Reshaping a nanobody interface against a Telmatospirillum CopC domain-containing protein

A loop phenylalanine, with charged residues nearby, is the landmark of this site on a CopC domain-containing protein from Telmatospirillum. All structures and binding effects here are computed predictions, not measurements.

Target: MSIPRLPGFWLAIATAVLCLSWSSRAAMAKDRLDLRSSDPAAEAVVETSPSEVVLTFSAPVEPAYSFIAVLDGNGRRIDVGHMERDKTRAAVVHVPLFAKAQGPCLVNWRMVGREGQSANGSFSFVVAR

Starting nanobody: QVQLVESGGGVVQAGGSLRLSCAASGSTSNIYAMAWYRQAPGNVRRLVAAILVESGETNYEDSVRGRFTISRDNAENTVSLQMNSLKPEDTAIYYCNVGLDGDIRGGLAASWGQGTQVTVSS

Backbone model:
């Protein structure tokens, strides 16, 4: 290509830079990490205290960099500070409970996905007994 | 990361006793709780007993309450499970694990040990 008019050359460079920036942004875009469901479900009323809380996310998770706490209505923590990813479902974690809950329970979570994405949130459920 | 080694399992007749031990090593400064789990054939691993490090508060699954006692040796990061009045339904692989106190980097690294087999014959 002969030495082009300067505007055409800059336009081509700018286009390539934008495409590279978009490709880099798209290549670094990760699946969003959202809480998809839980057991007990958010706002559920259950008749008996569950032995665990199960959370299902929109993407695979890394428990090693994540945390969950389950609190009773007095603000006391009732989980044992441990979560385990499900054996066959990489987006599912199991949180064993230390104590039987009565009344309202709050689940606070901060989760790291396998691709390094992070999210946090909370939900509640009620044990009717 | 925390490394865990279980010991003390074996074969015992119903009504007998065993004492399990678990040593925790590695990054132990933020341990919030220590706990015993068990996994019977064909079942998921379930919490049996736990002890909170700071308060010493304990709790047990209903089927073992009054028969099992969890205890911790503060000086050695060792948790034990005294199992009395053993029943055939207590037959399982027993595992220990720790719960960590929070949202620090290196978080809840939940590496399981090999466990220790407990078999209660009638």
């Amino acid at each position: 290509m002969s030495i082009p008019r300067l505007p055409g050359f800059w336009l081509a460079i700018a286009t390539a830079v934008l495409c590279l920036s978009w490709s880099s942004r798209a290549a670094m875009a990760k699946d969003r990490l959202d809480l998809r469901s839980s057991d007990p479900a958010a706002e559920a009323v259950v008749e008996t205290s569950p032995s665990e809380v199960v959370l299902t996310f929109s993407a695979p998770v890394e428990p090693a960099y994540s945390f969950i706490a389950v609190l009773d209505g007095n603000g006391r923590r009732i989980d044992v500070g441990h979560m385990e990813r499900d054996k066959t479902r990489a987006a599912v974690v199991h949180v064993p409970l230390f104590a039987k809950a009565q009344g309202p329970c709050l689940v606070n979570w901060r989760m790291v996905g396998r691709e390094g994405q992070s999210a946090n949130g909370s939900f509640s459920f009620v044990v009717a007994r | 990361q925390v490394q865990l080694v279980e010991s003390g399992g074996g074969v015992v007749q119903a009504g007998g006793s065993l004492r399990l031990s678990c040593a925790a090593s590695g990054s132990t400064s933020n341990i919030y709780a220590m706990a015993w789990y068990r996994q019977a054939p064909g079942n998921v691993r379930r919490l049996v007993a736990a002890i909170l490090v700071e308060s010493g508060e304990t709790n047990y699954e209903d089927s073992v309450r009054g028969r099992f006692t969890i205890s911790r040796d503060n000086a050695e990061n060792t948790v034990s499970l005294q199992m009395n009045s053993l029943k055939p339904e207590d037959t399982a692989i027993y595992y220990c694990n720790v719960g960590l106190d929070g949202d620090i980097r290196g978080g809840l690294a939940a590496s399981w040990g090999q466990g220790t087999q407990v078999t209660v014959s009638s």

Numbering is sequential along each chain, and all substitutions are in the binder. Initially, CDR2 residues Ala50, Leu52, Glu57 and Asn59 surround target Phe98. CDR1 Tyr32 rests against target Arg77 and Val80, while CDR3 Asp101 and Asp103 pair with target Arg77 and Arg110, respectively.

1. With p.Leu100Ser, the modelled interaction gets stronger. This CDR3 position keeps its backbone hydrogen bond with target Gly81 and adds one to target Arg77. Binder Ala33 now meets target Val80, although binder Asp103 loses its salt bridge. The smaller side chain may let the loop settle closer. This becomes the running best.

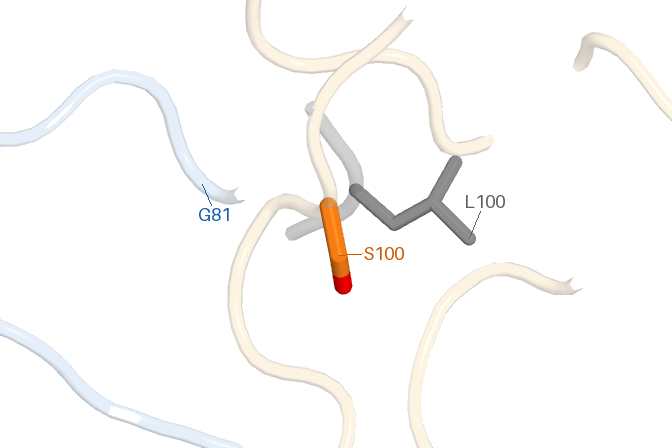
Position of p.Leu100Ser beside target Gly81, with the old side chain gray, the new one orange and the target blue. Only one of the repeated predictions is pictured each time, with dashes for its possible hydrogen bonds; the discussion ignores those that don't recur across predictions.

2. Predicted binding is essentially unchanged by p.Ser100His + p.Asp101Asn + p.Ile104Phe. In CDR3, Phe104 reaches target Tyr65, Ser66 and Phe67, where isoleucine has no steady partner, but His100 lacks the bond to target Arg77. These effects may cancel, with binder Asn101 remaining peripheral. The running best stays.

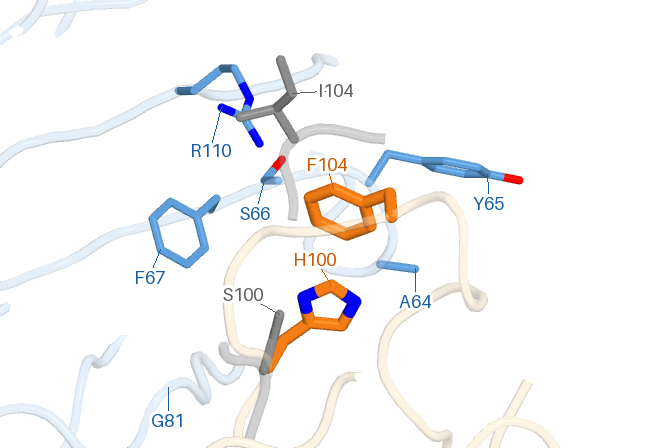
Substitutions p.Ser100His + p.Ile104Phe with target Tyr65, Ser66, Phe67 and Gly81.

3. The mutant p.Glu57Val + p.Asn59Trp + p.Gly102Phe gives a large predicted loss and is dropped. No reliable pose emerges. Possible causes include removing binder Glu57's salt bridge to target Arg76 and binder Asn59's hydrogen bond to the target Phe98 backbone.

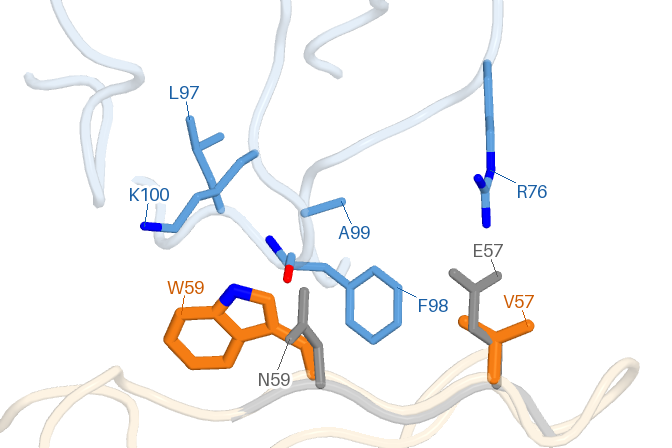
Substitutions p.Glu57Val + p.Asn59Trp overlaid on the earlier pose, near target Arg76 and Phe98.

4. The pair p.Leu52Glu + p.Gly106Asp is favored by the calculation and carried forward. CDR2 Glu52 still lies against target Phe98, and its carboxylate adds a salt bridge to target Lys100. CDR3 Asp106 only grazes target Tyr65. The pose shifts: binder Tyr32 gains hydrogen bonds to target Arg77 and Asp79, while binder Glu57 loses its salt bridge.

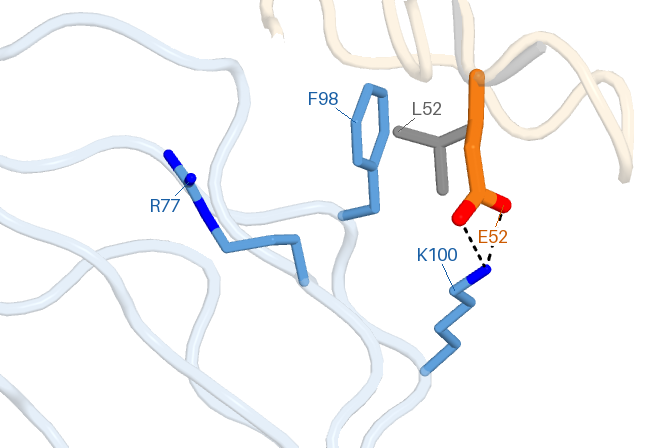
Substitution p.Leu52Glu with target Phe98 and Lys100, the old binder overlaid on the new pose.

5. Predicted binding is far weaker with p.Glu52Leu + p.Ser100Pro + p.Asp106Glu, which is discarded. Its placement is uncertain, but leucine cannot pair with target Lys100, and proline may distort the CDR3 backbone.

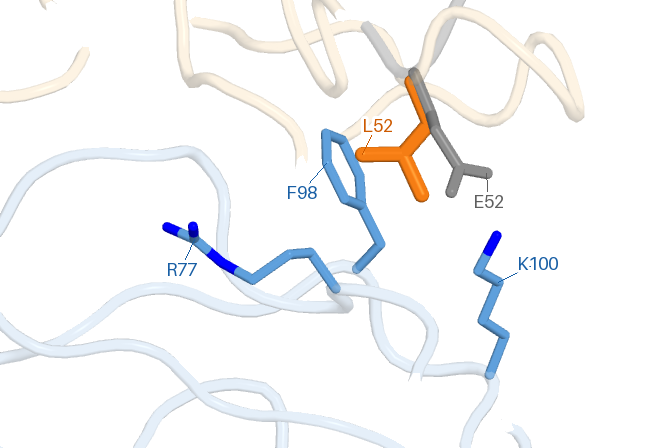
Substitution p.Glu52Leu on the earlier pose, beside target Phe98 and Lys100.

6. The calculation strongly disfavors p.Glu57His + p.Asn59Ser + p.Ile104Met + p.Arg105Asn and finds no dependable pose. In the running best, which stands, the two CDR2 positions contact target Phe98 and Leu97, and the two CDR3 positions contact target Phe67 and Arg110. Disturbing both patches may be too much.

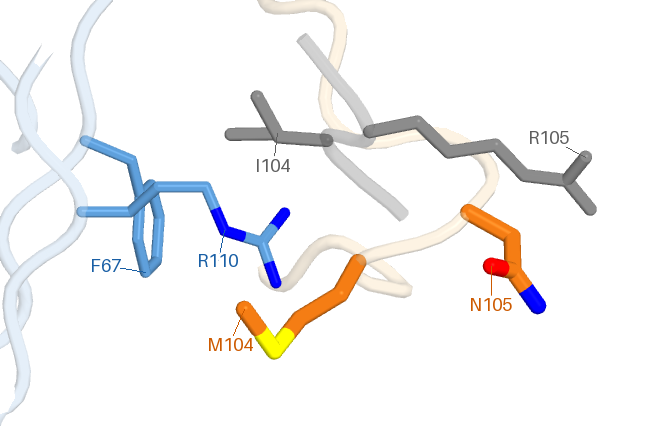
Substitutions p.Ile104Met + p.Arg105Asn on the earlier pose, with target Phe67 and Arg110.

7. With p.Ala33Ile + p.Glu57Tyr + p.Thr58Ile + p.Asp106Ser, the modelled interaction gets much weaker, so none is kept. The pose is unresolved. Binder Ala33 and Glu57 both touch target Phe98 beforehand, and bulkier replacements might crowd that ring.

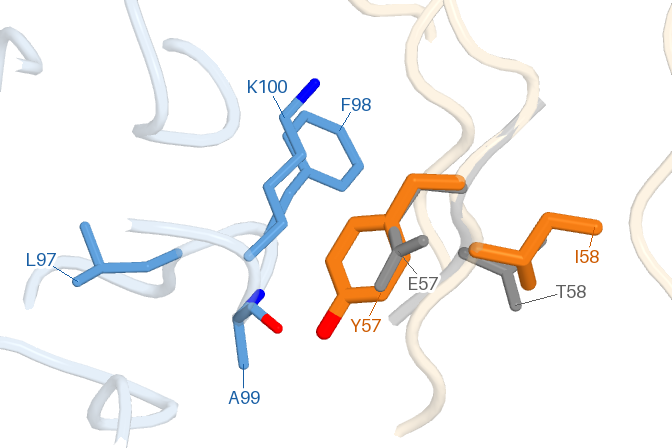
Substitutions p.Glu57Tyr + p.Thr58Ile on the earlier pose, along target Leu97 to Lys100.

8. On its own, p.Glu52Met is predicted to diminish binding sharply. Methionine preserves the contact with target Phe98 but has no charge to offer target Lys100. This single substitution suggests that the salt bridge is what makes glutamate valuable here. Binder Glu52 stays.

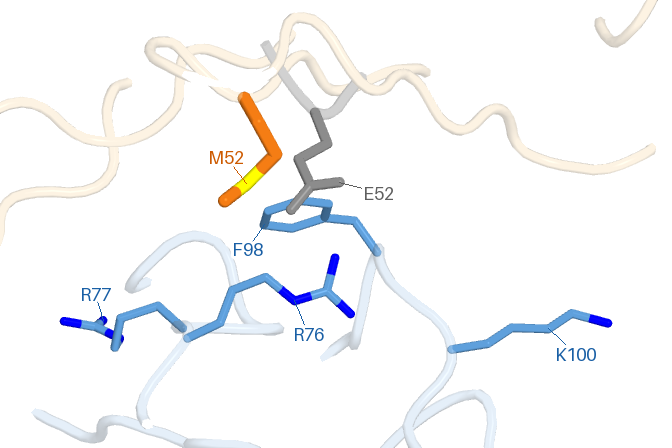
Substitution p.Glu52Met beside target Phe98 and Lys100.

9. For p.Tyr32Phe + p.Ile51Thr + p.Gly99Asn + p.Asp101Asn, the predicted loss is large, and the running best holds. There is no trustworthy pose to inspect. However, phenylalanine lacks the hydroxyl that binder Tyr32 can offer target Arg77 and Asp79, and replacing binder Gly99 may crowd target Val80 and Gly81.

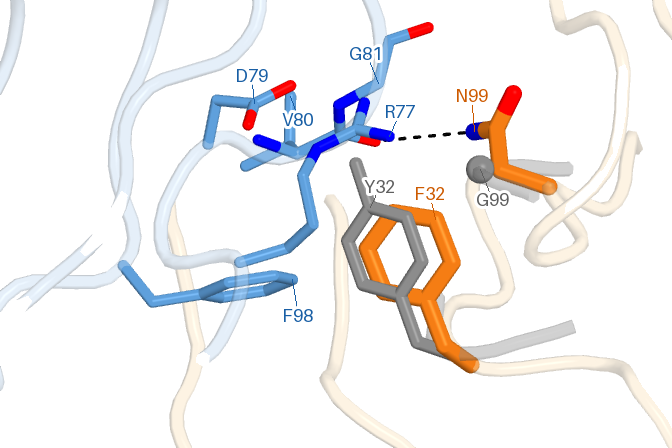
Substitutions p.Tyr32Phe + p.Gly99Asn with target Arg77, Asp79, Val80 and Gly81.

10. The combination p.Ile51Tyr + p.Asp106Lys + p.Gly107Trp + p.Leu108Ile is heavily disfavored by the calculation and set aside. Of the replaced binder residues, only Leu108 makes substantial contact, with target Tyr65. The mutant cannot be placed reliably, and the old contacts do not explain so large an effect.

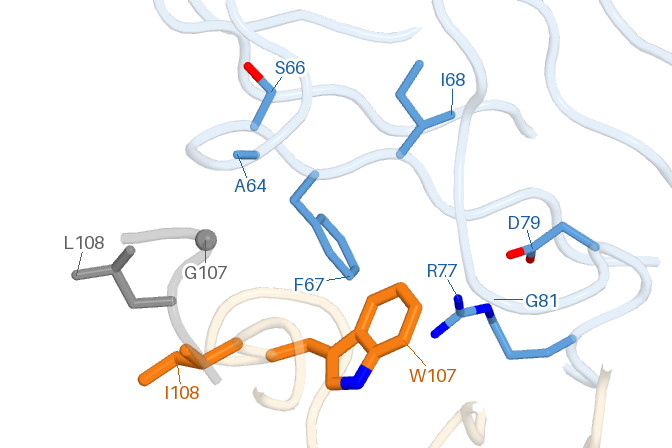
Substitutions p.Gly107Trp + p.Leu108Ile on the earlier pose, near target Ala64, Ser66 and Phe67.

11. Introducing p.Ala33Ile + p.Glu57Thr + p.Asp101Gln + p.Ile104Leu makes predicted binding much weaker, so nothing carries over. The pose is again uncertain. As in mutant 7, binder Ile33 may be too bulky beside target Phe98, though neither mutant isolates it.

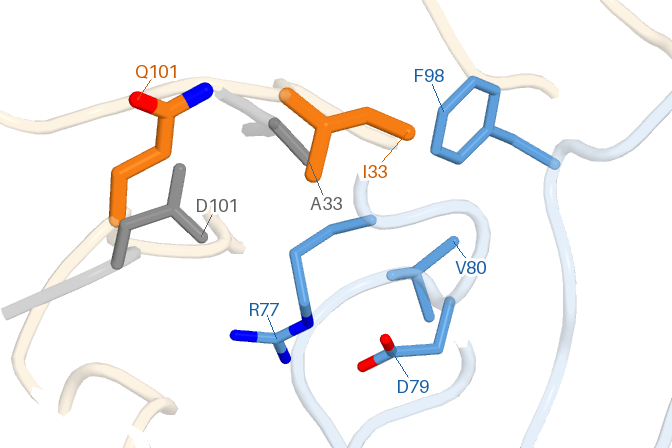
Substitutions p.Ala33Ile + p.Asp101Gln with target Arg77, Val80 and Phe98.

12. The mutant p.Ala33Ser + p.Asn59Gln + p.Asn97Gly + p.Gly107Glu gives a predicted gain and becomes the running best. CDR1 Ser33 stays against target Phe98 and adds a hydrogen bond to the target Val80 backbone. Binder Gln59 keeps the bond to the target Leu97 backbone, binder Gly97 gives up one to target His82, and binder Glu107 has no steady partner. Serine's small, polar side chain is a plausible but unproven contributor.

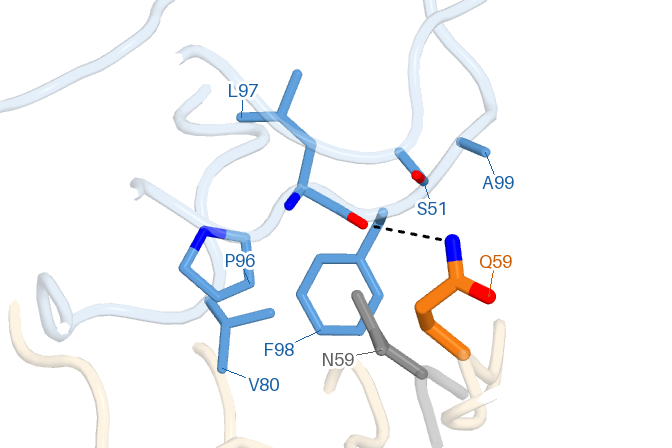
Substitution p.Asn59Gln among target Pro96, Leu97 and Phe98.

13. Under p.Gln59Asn + p.Gly97Asn, the modelled interaction gets far weaker, and the pair is dropped. Binder Asn59 still bonds to target Leu97 and now touches target Val80, which loses contact with framework Leu47. Binder Asn97 does not regain target His82. These modest differences leave the size of the loss unexplained.

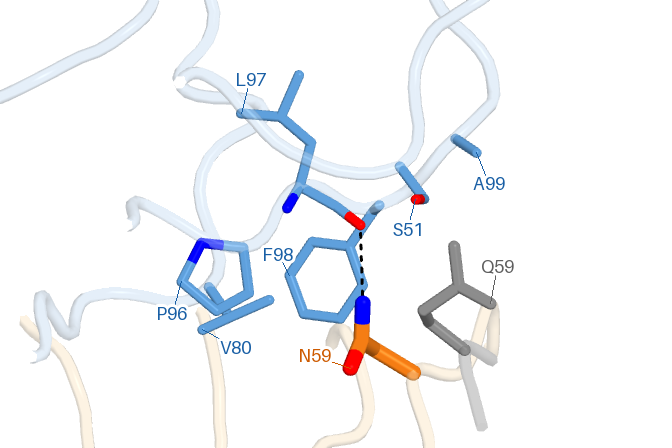
Substitution p.Gln59Asn near target Val80 and Leu97.

14. Together, p.Gly97Asn + p.Ile104Phe + p.Glu107Gly are predicted to boost binding, and all are kept. Replacing an unengaged isoleucine, CDR3 Phe104 lies across target strand residues Phe67, Ile68, Ala69, Asn108, Trp109 and Arg110, its backbone bonding to the last. Binder Asn97 again bonds to target His82, and binder Asp103 pairs with target Arg77. A flat ring seems suited to these strands, but it sits differently in mutant 2, with no net gain, so context probably matters.

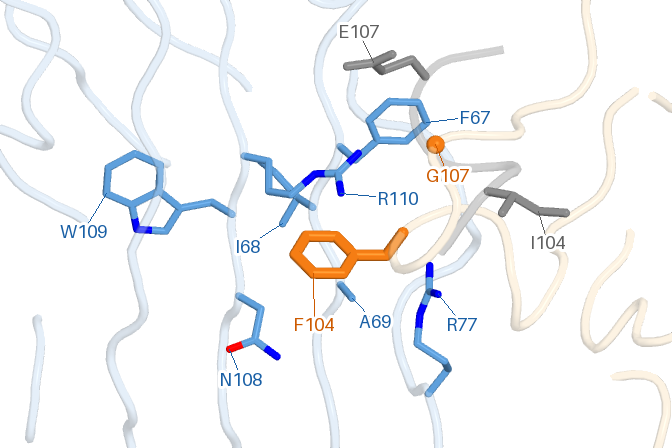
Substitutions p.Ile104Phe + p.Glu107Gly with target Phe67, Trp109 and Arg110, the old binder overlaid on the new pose.

15. The set p.Ile51Val + p.Glu54Tyr + p.Asn97Leu + p.Phe104Val brings a large predicted loss and is not kept. No convincing pose remains. Valine probably covers less of the target strands, and leucine's side chain cannot hydrogen-bond to target His82.

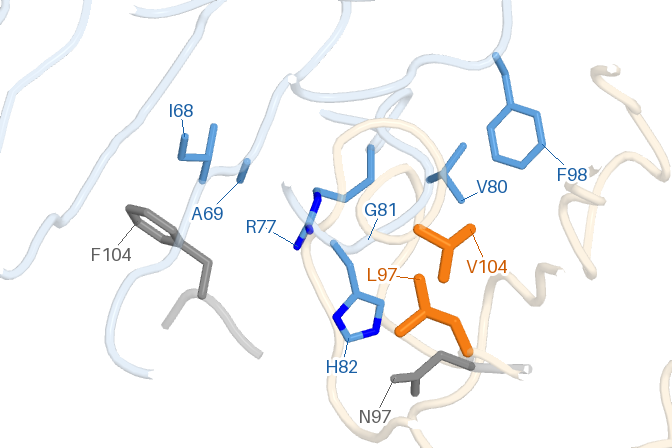
Substitutions p.Asn97Leu + p.Phe104Val on the earlier pose, with target Ile68, Ala69 and His82.

16. With p.Ala50Pro + p.Asp101Arg + p.Phe104Ile, predicted binding is much weaker, leaving the running best in place. Binder Ile104 reaches only target Phe67 and Asn108, and framework contacts with target Arg85 and Lys87 are lost. Binder Pro50 retains alanine's contacts, while binder Arg101 finds no partner, perhaps repelled by target Arg77. Reduced strand coverage likely contributes.

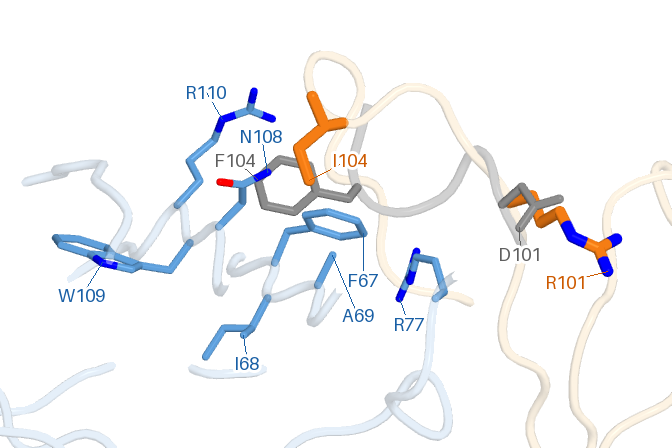
Substitutions p.Asp101Arg + p.Phe104Ile with target Phe67, Arg77 and Asn108.

17. The mutant p.Glu57Trp + p.Gln59Arg + p.Gly99Ile + p.Asp103Leu is strongly disfavored by the calculation and discarded. Binder Trp57 and Arg59 add packing around target Phe98, and binder Ile99 meets target Gly81. However, binder Gln59's bond to target Leu97 and binder Asp103's salt bridge disappear, as do binder Tyr32's bonds to the target Arg77 and Asp79 side chains. Extra packing apparently does not replace these polar contacts.

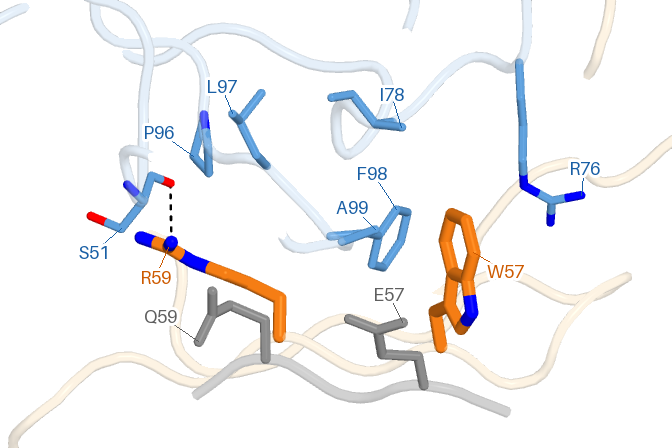
Substitutions p.Glu57Trp + p.Gln59Arg with target Ser51, Arg76, Pro96 and Phe98.

The best design overall is mutant 14, with far stronger predicted binding than the start and a confidently modelled interface. It carries p.Ala33Ser + p.Leu52Glu + p.Asn59Gln + p.Leu100Ser + p.Ile104Phe + p.Gly106Asp.

Final nanobody: QVQLVESGGGVVQAGGSLRLSCAASGSTSNIYSMAWYRQAPGNVRRLVAAIEVESGETQYEDSVRGRFTISRDNAENTVSLQMNSLKPEDTAIYYCNVGSDGDFRDGLAASWGQGTQVTVSS

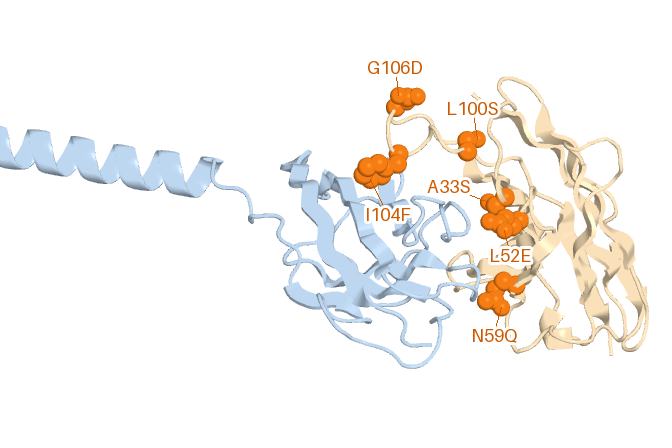
The final complex, with the target pale blue, the binder pale orange and side chains that differ from the start as orange spheres.

The predictions favor a binder that surrounds target Phe98 while satisfying the polar groups nearby. The clearest evidence supports binder Glu52, an acid opposite target Lys100, and serine over leucine at binder position 100. Combined substitutions point to a small hydroxyl side chain at binder position 33, glutamine at 59 and an aromatic ring at 104 across the target strands. Binder Tyr32, Asn97 and Asp103 supply polar partners for target Asp79, His82 and Arg77. The predictions disfavor removing the charge at binder position 52 and, less certainly, adding bulk around target Phe98, shrinking binder Phe104 or trading hydrogen bonds and salt bridges for hydrophobic contact.